The starting design is a 68-residue helical minibinder that sits against an SIS domain-containing protein from Chromatiales.

Starting design: MSAAALEFIRQIIRFRLRRFARSIPPGDSPDDLRRRAERLLARFRPISDRRPEVREIIEEVAEEFLSQ

Target: MTDMLSIVQNRLHQTLSQLDIVLAPQVEPLLQAAGAMLHTVLNGQKILVCGARERSQLAAHFARLMVGQFEHERPGLPVISLQEFPGGHEPYAKAIRALGAQNDVLFAIARHDSDGLQPALKAARERGMVIVLLTSGNTERLMAEMSTQDSLLCLESNGEGIVHEAQLILIHALCDLIDRQLLGITE

Structure prediction before any mutation:
């Protein structure tokens, strides 16, 4: 009997089972995040999105789906994916101070707390922005920069693959929720 | 609000109404159609109550739609 067939089957089943568990607590914060983003764009403001390290690809993906489209044709939404500036210990904070305006949203995506994440949130708070944070791990230090207007989606998992997969699923769900509310889609 | 933001709102309202139009049954009265369109656009009332320029856009696009 080949153990590799069973290993693959178990991997796929465990991934689906873990995603169900990890995503269930995110429904309410996801609705809050979509509401904040919707309010911002309908009031003529914008969304800045950034991703720490490898999460920069998720930030760019979100911006592409919002400026372009996800699953429904519509005008582009005002989302800017921030560029990471190398050589600094604060890769996003300076850009947020330069580009962020009151009532804009910062959407920050990370694996866990990192050197660049807390300064980015602090910069957003100083600019009067609403924060949407999608991360995992310990968030106590990060929450010091957040208020009740802000949304925290914190994934309860140690799995590198599961966290990344769940973040992508949540990004797609966020795009879908915004599109449905903009366009009046109820099906 | 900037001109770009107002144009965005205008286009979103147009997309919303075009989607609604695909589902209109034949034979709806003008009053029924107006009421259904008004419910569809109620999503924008919080901003249109605060911003007369948005209310004007909603009225213009709704009139454009209902005249068809």
């Amino acid at each position: 009997m080949t153990d590799m067939l069973s290993i693959v089957q178990n991997r796929l089943h465990q991934t689906l089972s873990q995603l169900d568990i990890v995503l269930a607590p995110q429904v309410e914060p996801l609705l809050q995040a979509a509401g904040a983003m919707l309010h911002t764009v309908l009031n003529g403001q914008k969304i800045l999105v950034c991703g720490a390290r490898e999460r920069s690809q998720l930030a760019a993906h979100f911006a592409r789906l919002m400026v372009g489209q996800f699953e429904h044709e519509r005008p582009g939404l005002p989302v800017i994916s921030l560029q990471e500036f190398p050589g600094g210990h604060e890769p996003y904070a300076k850009a947020i101070r330069a580009l962020g305006a009151q009532n804009d949203v910062l959407f920050a995506i990370a694996r866990h707390d990192s050197d660049g994440l807390q300064p980015a949130l602090k910069a957003a708070r100083e600019r009067g922005m609403v924060i949407v944070l999608l991360t995992s791990g310990n968030t106590e230090r990060l929450m010091a920069e957040m208020s009740t207007q802000d949304s925290l989606l914190c994934l309860e998992s140690n799995g590198e693959g599961i966290v990344h997969e769940a973040q992508l699923i949540l990004i797609h769900a966020l795009c879908d929720l915004i599109d449905r509310q903009l366009l009046g889609i109820t099906e | 609000m900037s001109a770009a933001a107002l144009e965005f709102i205008r286009q979103i309202i147009r997309f919303r109404l075009r989607r609604f139009a695909r589902s209109i049954p034949p034979g709806d009265s003008p009053d029924d159609l107006r009421r259904r369109a008004e419910r569809l656009l109620a999503r924008f009332r919080p901003i249109s109550d605060r911003r007369p320029e948005v209310r004007e856009i909603i009225e213009e696009v709704a009139e454009e739609f209902l005249s068809q």

The binder's first helix lies along a target loop, with Phe8, Gln11, Ile12 and Phe15 meeting the target's Glu73 to Leu77 stretch. Binder Arg16 hydrogen-bonds to the backbone of target Gln181 and Leu182, and binder Arg19 reaches target Ile185 and Glu187. From the second helix, Phe44 and Ile47 rest on target Leu42.

Every structure and effect here comes from computer modelling of the interface, not from measurement. Each step makes one or more swaps in the baseline, the best binder so far.

Does p.Leu40Asn raise binding?

Prediction: It does, by a large margin, and this becomes the baseline. The swap replaces a hydrophobic side chain in the second helix with a polar one. Neither keeps steady contact with the target, and binder Met1 leaves target Asn43, so the contacts do not explain the gain.

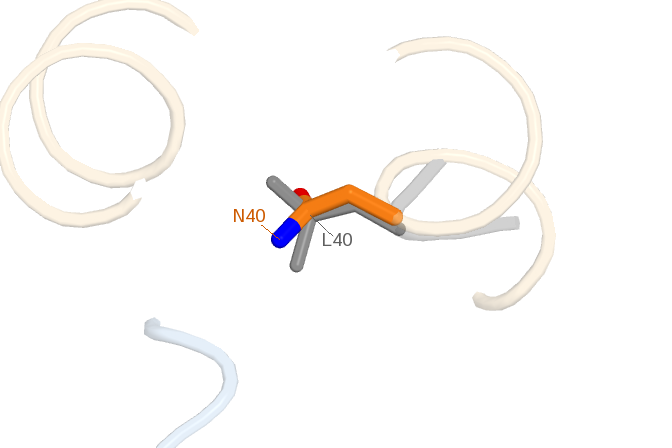
The p.Leu40Asn site, with the old side chain gray and the new one orange; target residues, blue in close-ups, are too distant to be drawn. Each close-up shows one of several predicted models, with close polar atoms joined by dashes; the description keeps to bonds found in a majority of the models.

Does p.Phe15Tyr hurt or help binding to the target?

Prediction: Neither, and the baseline stays. Tyrosine lies against target Glu73, Arg74 and Pro75 as phenylalanine does. The shared ring probably does the work at this first-helix position, with the hydroxyl adding little.

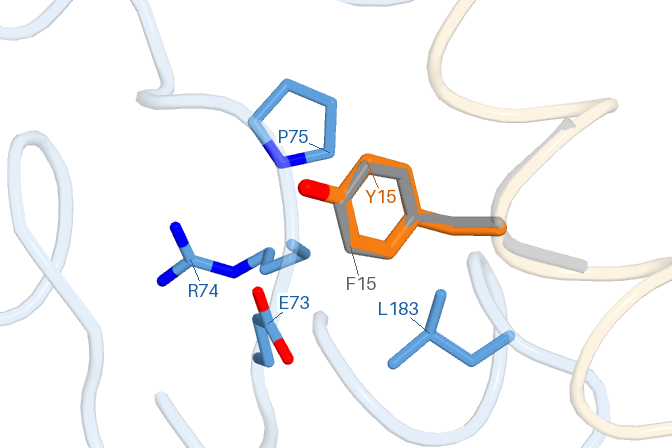
The p.Phe15Tyr swap beside target Glu73, Arg74, Pro75 and Leu183.

How does the p.Arg51Leu variant bind compared with the baseline?

Prediction: It binds more weakly and is dropped. Binder Arg51, in the loop after the second helix, grazes target Asn43, whereas leucine has no lasting target contact. A long polar side chain may suit this edge better, though so faint a contact is thin evidence.

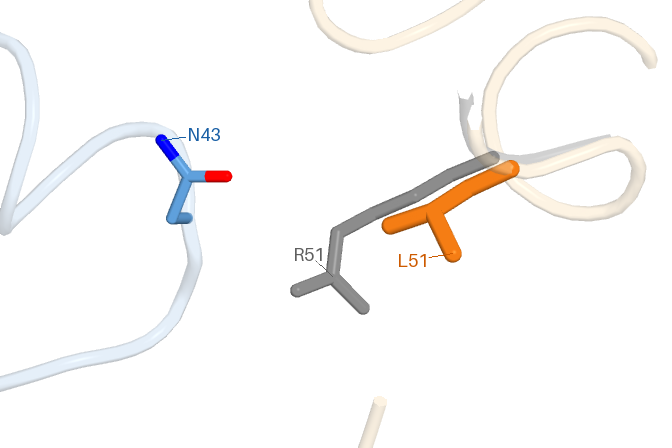
The p.Arg51Leu swap near target Asn43.

What is p.Phe15Arg + p.Phe44Leu likely to do to binding?

Prediction: Likely diminish it, so neither swap stays. Binder Arg15 forms a salt bridge with target Glu73 and hydrogen-bonds to its backbone, but gives up the ring's packing against target Arg74 and Pro75. Binder Leu44 only brushes target Leu42, where phenylalanine rests firmly. Lost packing may outweigh the new polar contacts, and either swap could be responsible.

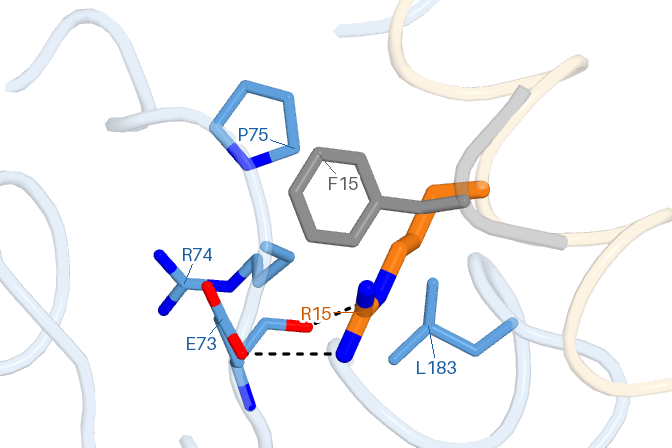
The p.Phe15Arg swap with target Glu73, Arg74, Pro75 and Leu183.

Please excuse the basic question, but what does p.Arg16Ile do to affinity?

Prediction: Reduces it sharply, and the baseline keeps Arg16. Isoleucine cannot replace arginine's hydrogen bonds to the backbone of target Gln181 and Leu182, and it only skims target Leu182 and Leu183. These residues end a helix, where exposed carbonyls plausibly welcome a positively charged donor.

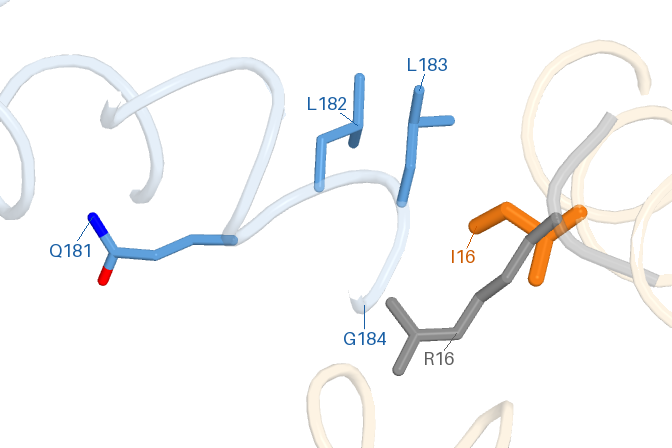
The p.Arg16Ile swap with target Gln181, Leu182, Leu183 and Gly184.

Does p.Ile12Arg improve binding to the target?

Prediction: No, it makes binding far worse and is discarded. Binder Ile12 nestles against target Pro75 and Leu182, a nonpolar spot that probably has trouble housing a long charged side chain. The variant cannot be placed reliably, so its contacts are unknown.

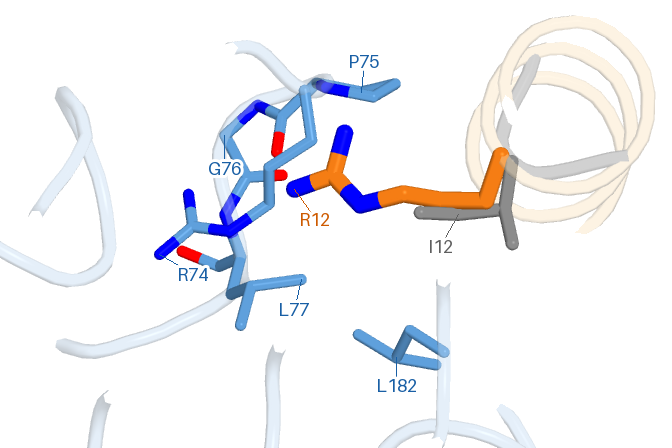
The p.Ile12Arg variant laid onto the baseline's pose, with target residues including Pro75, Leu77 and Leu182.

Does p.Arg16Phe raise binding?

Prediction: It doesn't; it lowers it greatly, and the baseline stands. No trustworthy bound arrangement emerges. Phenylalanine offers bulk but no side-chain donor for the backbone of target Gln181 and Leu182, which may account for the loss.

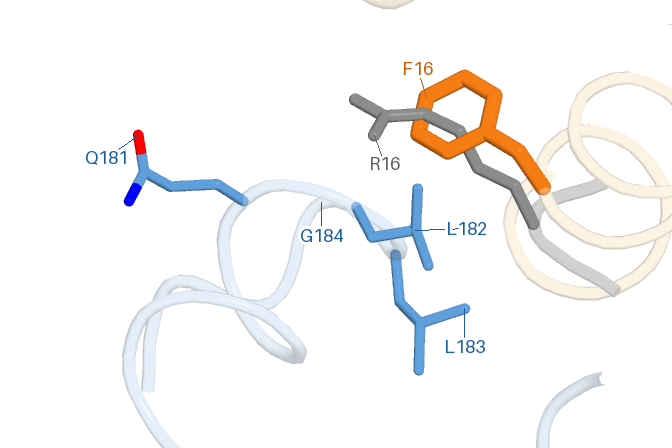
The p.Arg16Phe swap beside target Gln181 through Gly184.

Does p.Arg16Tyr hurt or help binding?

Prediction: It hurts badly and is set aside. The binder's placement is again uncertain. Tyrosine can donate a hydrogen bond, but its rigid, neutral ring seems a poor substitute for flexible, charged arginine at the end of the target helix.

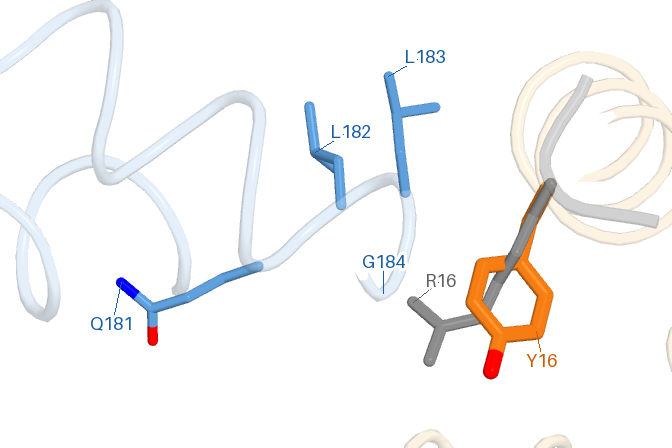
The p.Arg16Tyr swap beside target Gln181 through Gly184.

How does the p.Arg16Lys variant bind compared with the baseline?

Prediction: It binds far more weakly, so arginine remains. Lysine keeps the positive charge and the bond to the backbone of target Leu182, but loses the bond to target Gln181 and the packing against target Leu183. Charge alone appears insufficient; arginine's reach and broad guanidinium group probably let it span neighboring carbonyls.

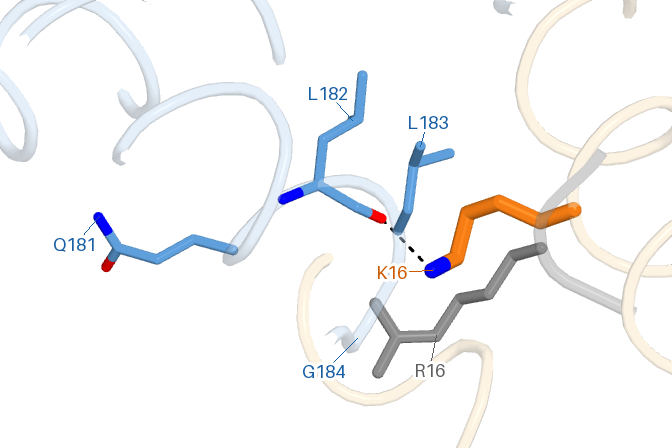
The p.Arg16Lys swap beside target Gln181 through Gly184.

What is p.Arg16Asn + p.Arg19Tyr likely to do to binding?

Prediction: Likely diminish it greatly, and the pair is dropped. Binder Asn16 still meets target Leu182 and Leu183 but loses the bond to Gln181. One turn along, binder Tyr19 keeps arginine's contact with target Ile185, adds Leu183 and hydrogen-bonds to the backbone of target Glu73. The binder also shifts on the target. Earlier steps cast suspicion on losing Arg16, though this one cannot separate the swaps.

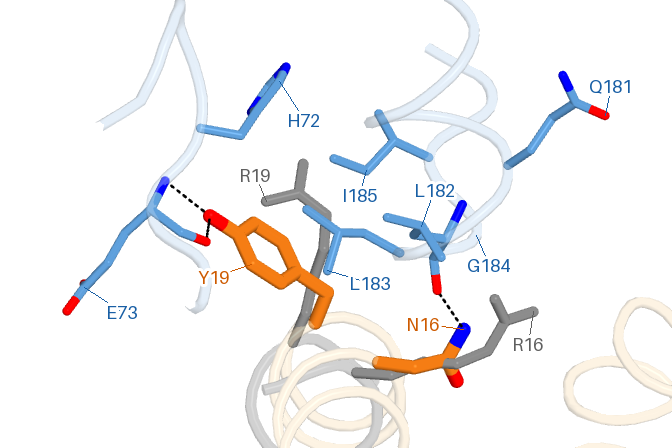
The p.Arg16Asn + p.Arg19Tyr swaps with target His72, Glu73 and Gln181 through Ile185.

What does p.Phe15Tyr + p.Arg19Tyr do to affinity for the target?

Prediction: Raises it, and both swaps join the baseline. Binder Tyr15 preserves the ring's contacts with target Glu73, Arg74 and Pro75. Where binder Arg19 leans on target Ile185, Tyr19 also covers target Leu183 and bonds to the backbone of target Glu73. Since p.Phe15Tyr alone is about neutral, the gain probably comes from Tyr19 linking these stretches of the target, at least with Tyr15 alongside.

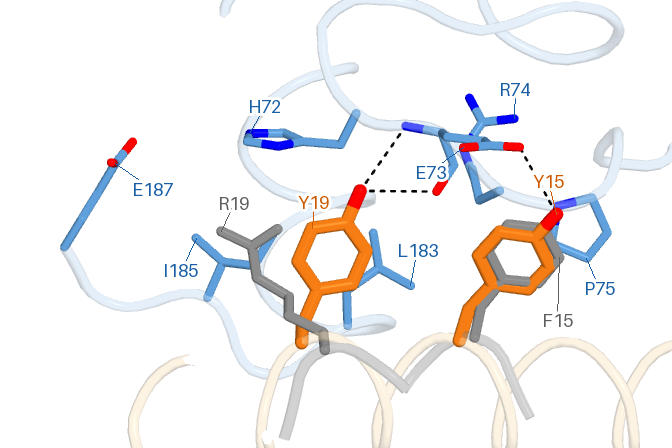
The p.Phe15Tyr + p.Arg19Tyr swaps with target His72 through Pro75, Leu183, Ile185 and Glu187.

Does p.Tyr19Val + p.Ile47Phe improve binding?

Prediction: No, it makes binding much worse, and neither is kept. Binder Val19 loses the backbone bond to target Glu73 and scarcely reaches target Leu183 and Ile185. In the second helix, Phe47 presses on target His39, Leu42 and Asn43, which isoleucine touches only lightly. Removing the tyrosine is a plausible cause, but crowding by the new ring cannot be excluded.

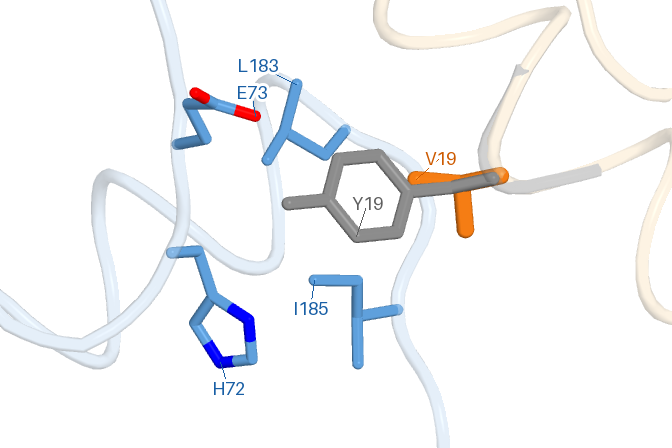
The p.Tyr19Val swap with target His72, Glu73, Leu183 and Ile185.

Does p.Gln11Glu raise binding?

Prediction: It doesn't; binding is about flat, and the baseline keeps Gln11. Both side chains rest against target Pro75 from the first helix. They are nearly the same shape, and the added charge seems to matter little.

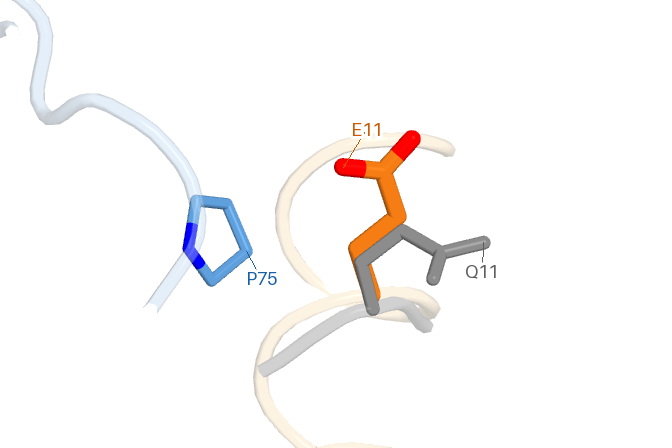
The p.Gln11Glu swap next to target Pro75.

Does p.Phe8Leu hurt or help binding?

Prediction: It helps, and Leu8 enters the baseline. Early in the first helix, phenylalanine contacts target Val41 and Leu77, while leucine settles among target Pro75, Leu77 and Pro78. The smaller, branched side chain may fit this nonpolar loop better than a flat ring does.

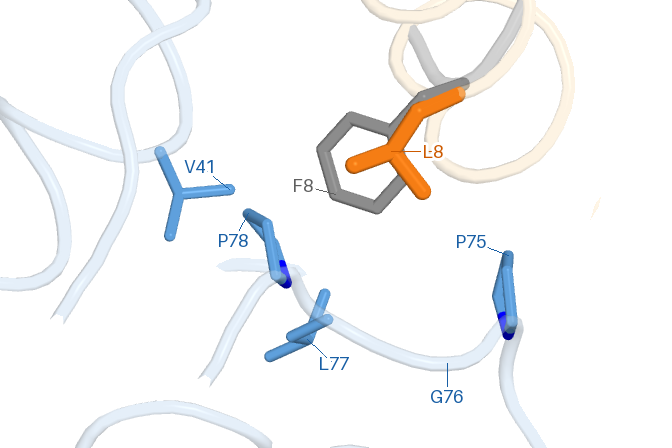
The p.Phe8Leu swap with target Val41 and Pro75 through Pro78.

With binder Leu8 in place, how does the p.Gln11Glu variant compare with the baseline?

Prediction: It binds much as the baseline does and is not adopted. Contact with target Pro75 persists, again suggesting that this spot accepts either an amide or an acid.

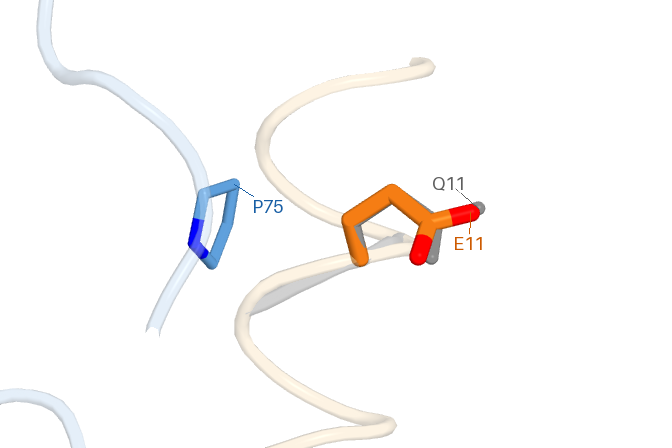
The p.Gln11Glu swap alongside target Pro75.

What is p.Arg43Val + p.Val54Ala likely to do to binding?

Prediction: Likely diminish it, so the baseline holds. In the second helix, position 43 trades glancing contacts with target Leu38 and Gln181 for an equally faint touch on target Leu42. Position 54, in the third helix, has no steady target contact either way. Target Asn43 loses binder Met1 and hydrogen-bonds to binder Arg50 instead of Arg51. The effect may be indirect, and the contacts single out neither swap.

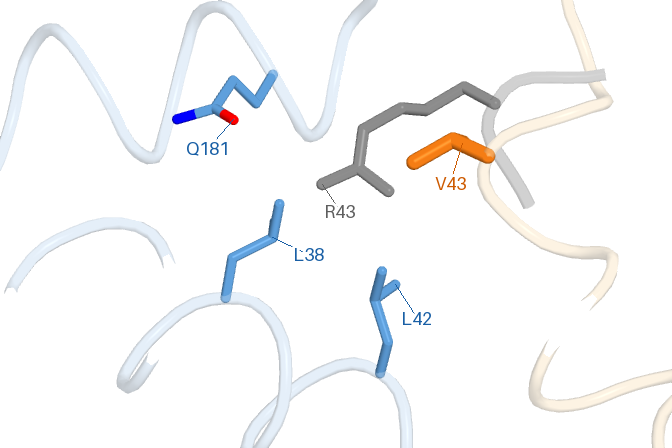
The p.Arg43Val swap with target Leu38, Leu42 and Gln181.

What does p.Ile9Leu + p.Arg16Asn do to affinity?

Prediction: Reduces it, and both swaps are left behind. Either side chain at first-helix position 9 just grazes target Leu42. Binder Asn16 retains target Leu182 and Leu183 but not the backbone bond to Gln181, which binder Arg43 picks up, and binder Ile12 slips off target Pro75. Losing Arg16 is the likelier cause, although it is not isolated here.

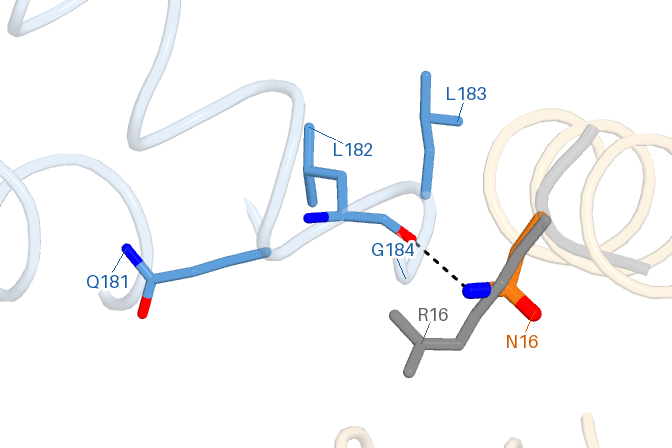
The p.Arg16Asn swap beside target Gln181 through Gly184.

The best design overall carries p.Phe8Leu + p.Phe15Tyr + p.Arg19Tyr + p.Leu40Asn. It is predicted to bind far better than the start, with a confidently modelled interface.

Final design: MSAAALELIRQIIRYRLRYFARSIPPGDSPDDLRRRAERNLARFRPISDRRPEVREIIEEVAEEFLSQ

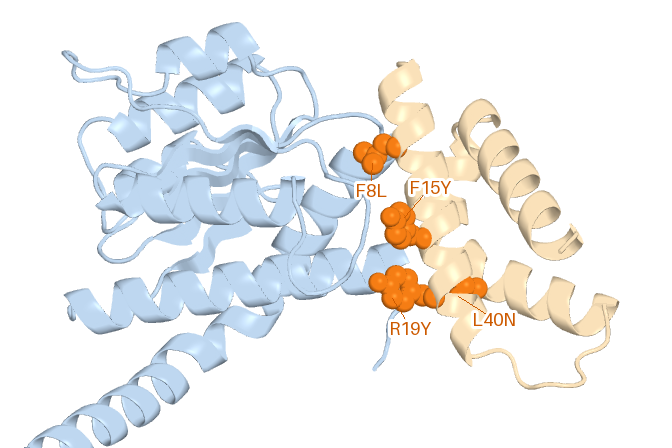
The whole final complex, with the target pale blue, the binder pale orange and the side chains that differ from the start as orange spheres.

What does this target want from a binder?

The predictions favor a helix that links the target's Glu73 to Pro78 loop with its Gln181 to Ile185 stretch. On that helix they favor leucine over phenylalanine at position 8, nonpolar isoleucine at 12, and an aromatic ring at 15. Position 16 calls for arginine to engage the backbone of target Gln181 and Leu182, and position 19 for tyrosine, which combines packing with a backbone bond to target Glu73. Position 11 accepts glutamine or glutamate.

Beyond that helix, the favored design keeps hydrophobic Phe44 and Ile47 against target Leu42, and polar Arg51 at target Asn43. Asparagine at binder position 40 brings a large predicted gain that the contacts leave unexplained.

Above all, the predictions argue against replacing binder Arg16, even with lysine, or putting arginine at position 12. They also disfavor leucine at 51. Binder Arg15, Val19, Val43, Leu44, Phe47, Ala54 and Leu9 appear only in paired swaps with weaker predicted binding, so their individual costs remain uncertain.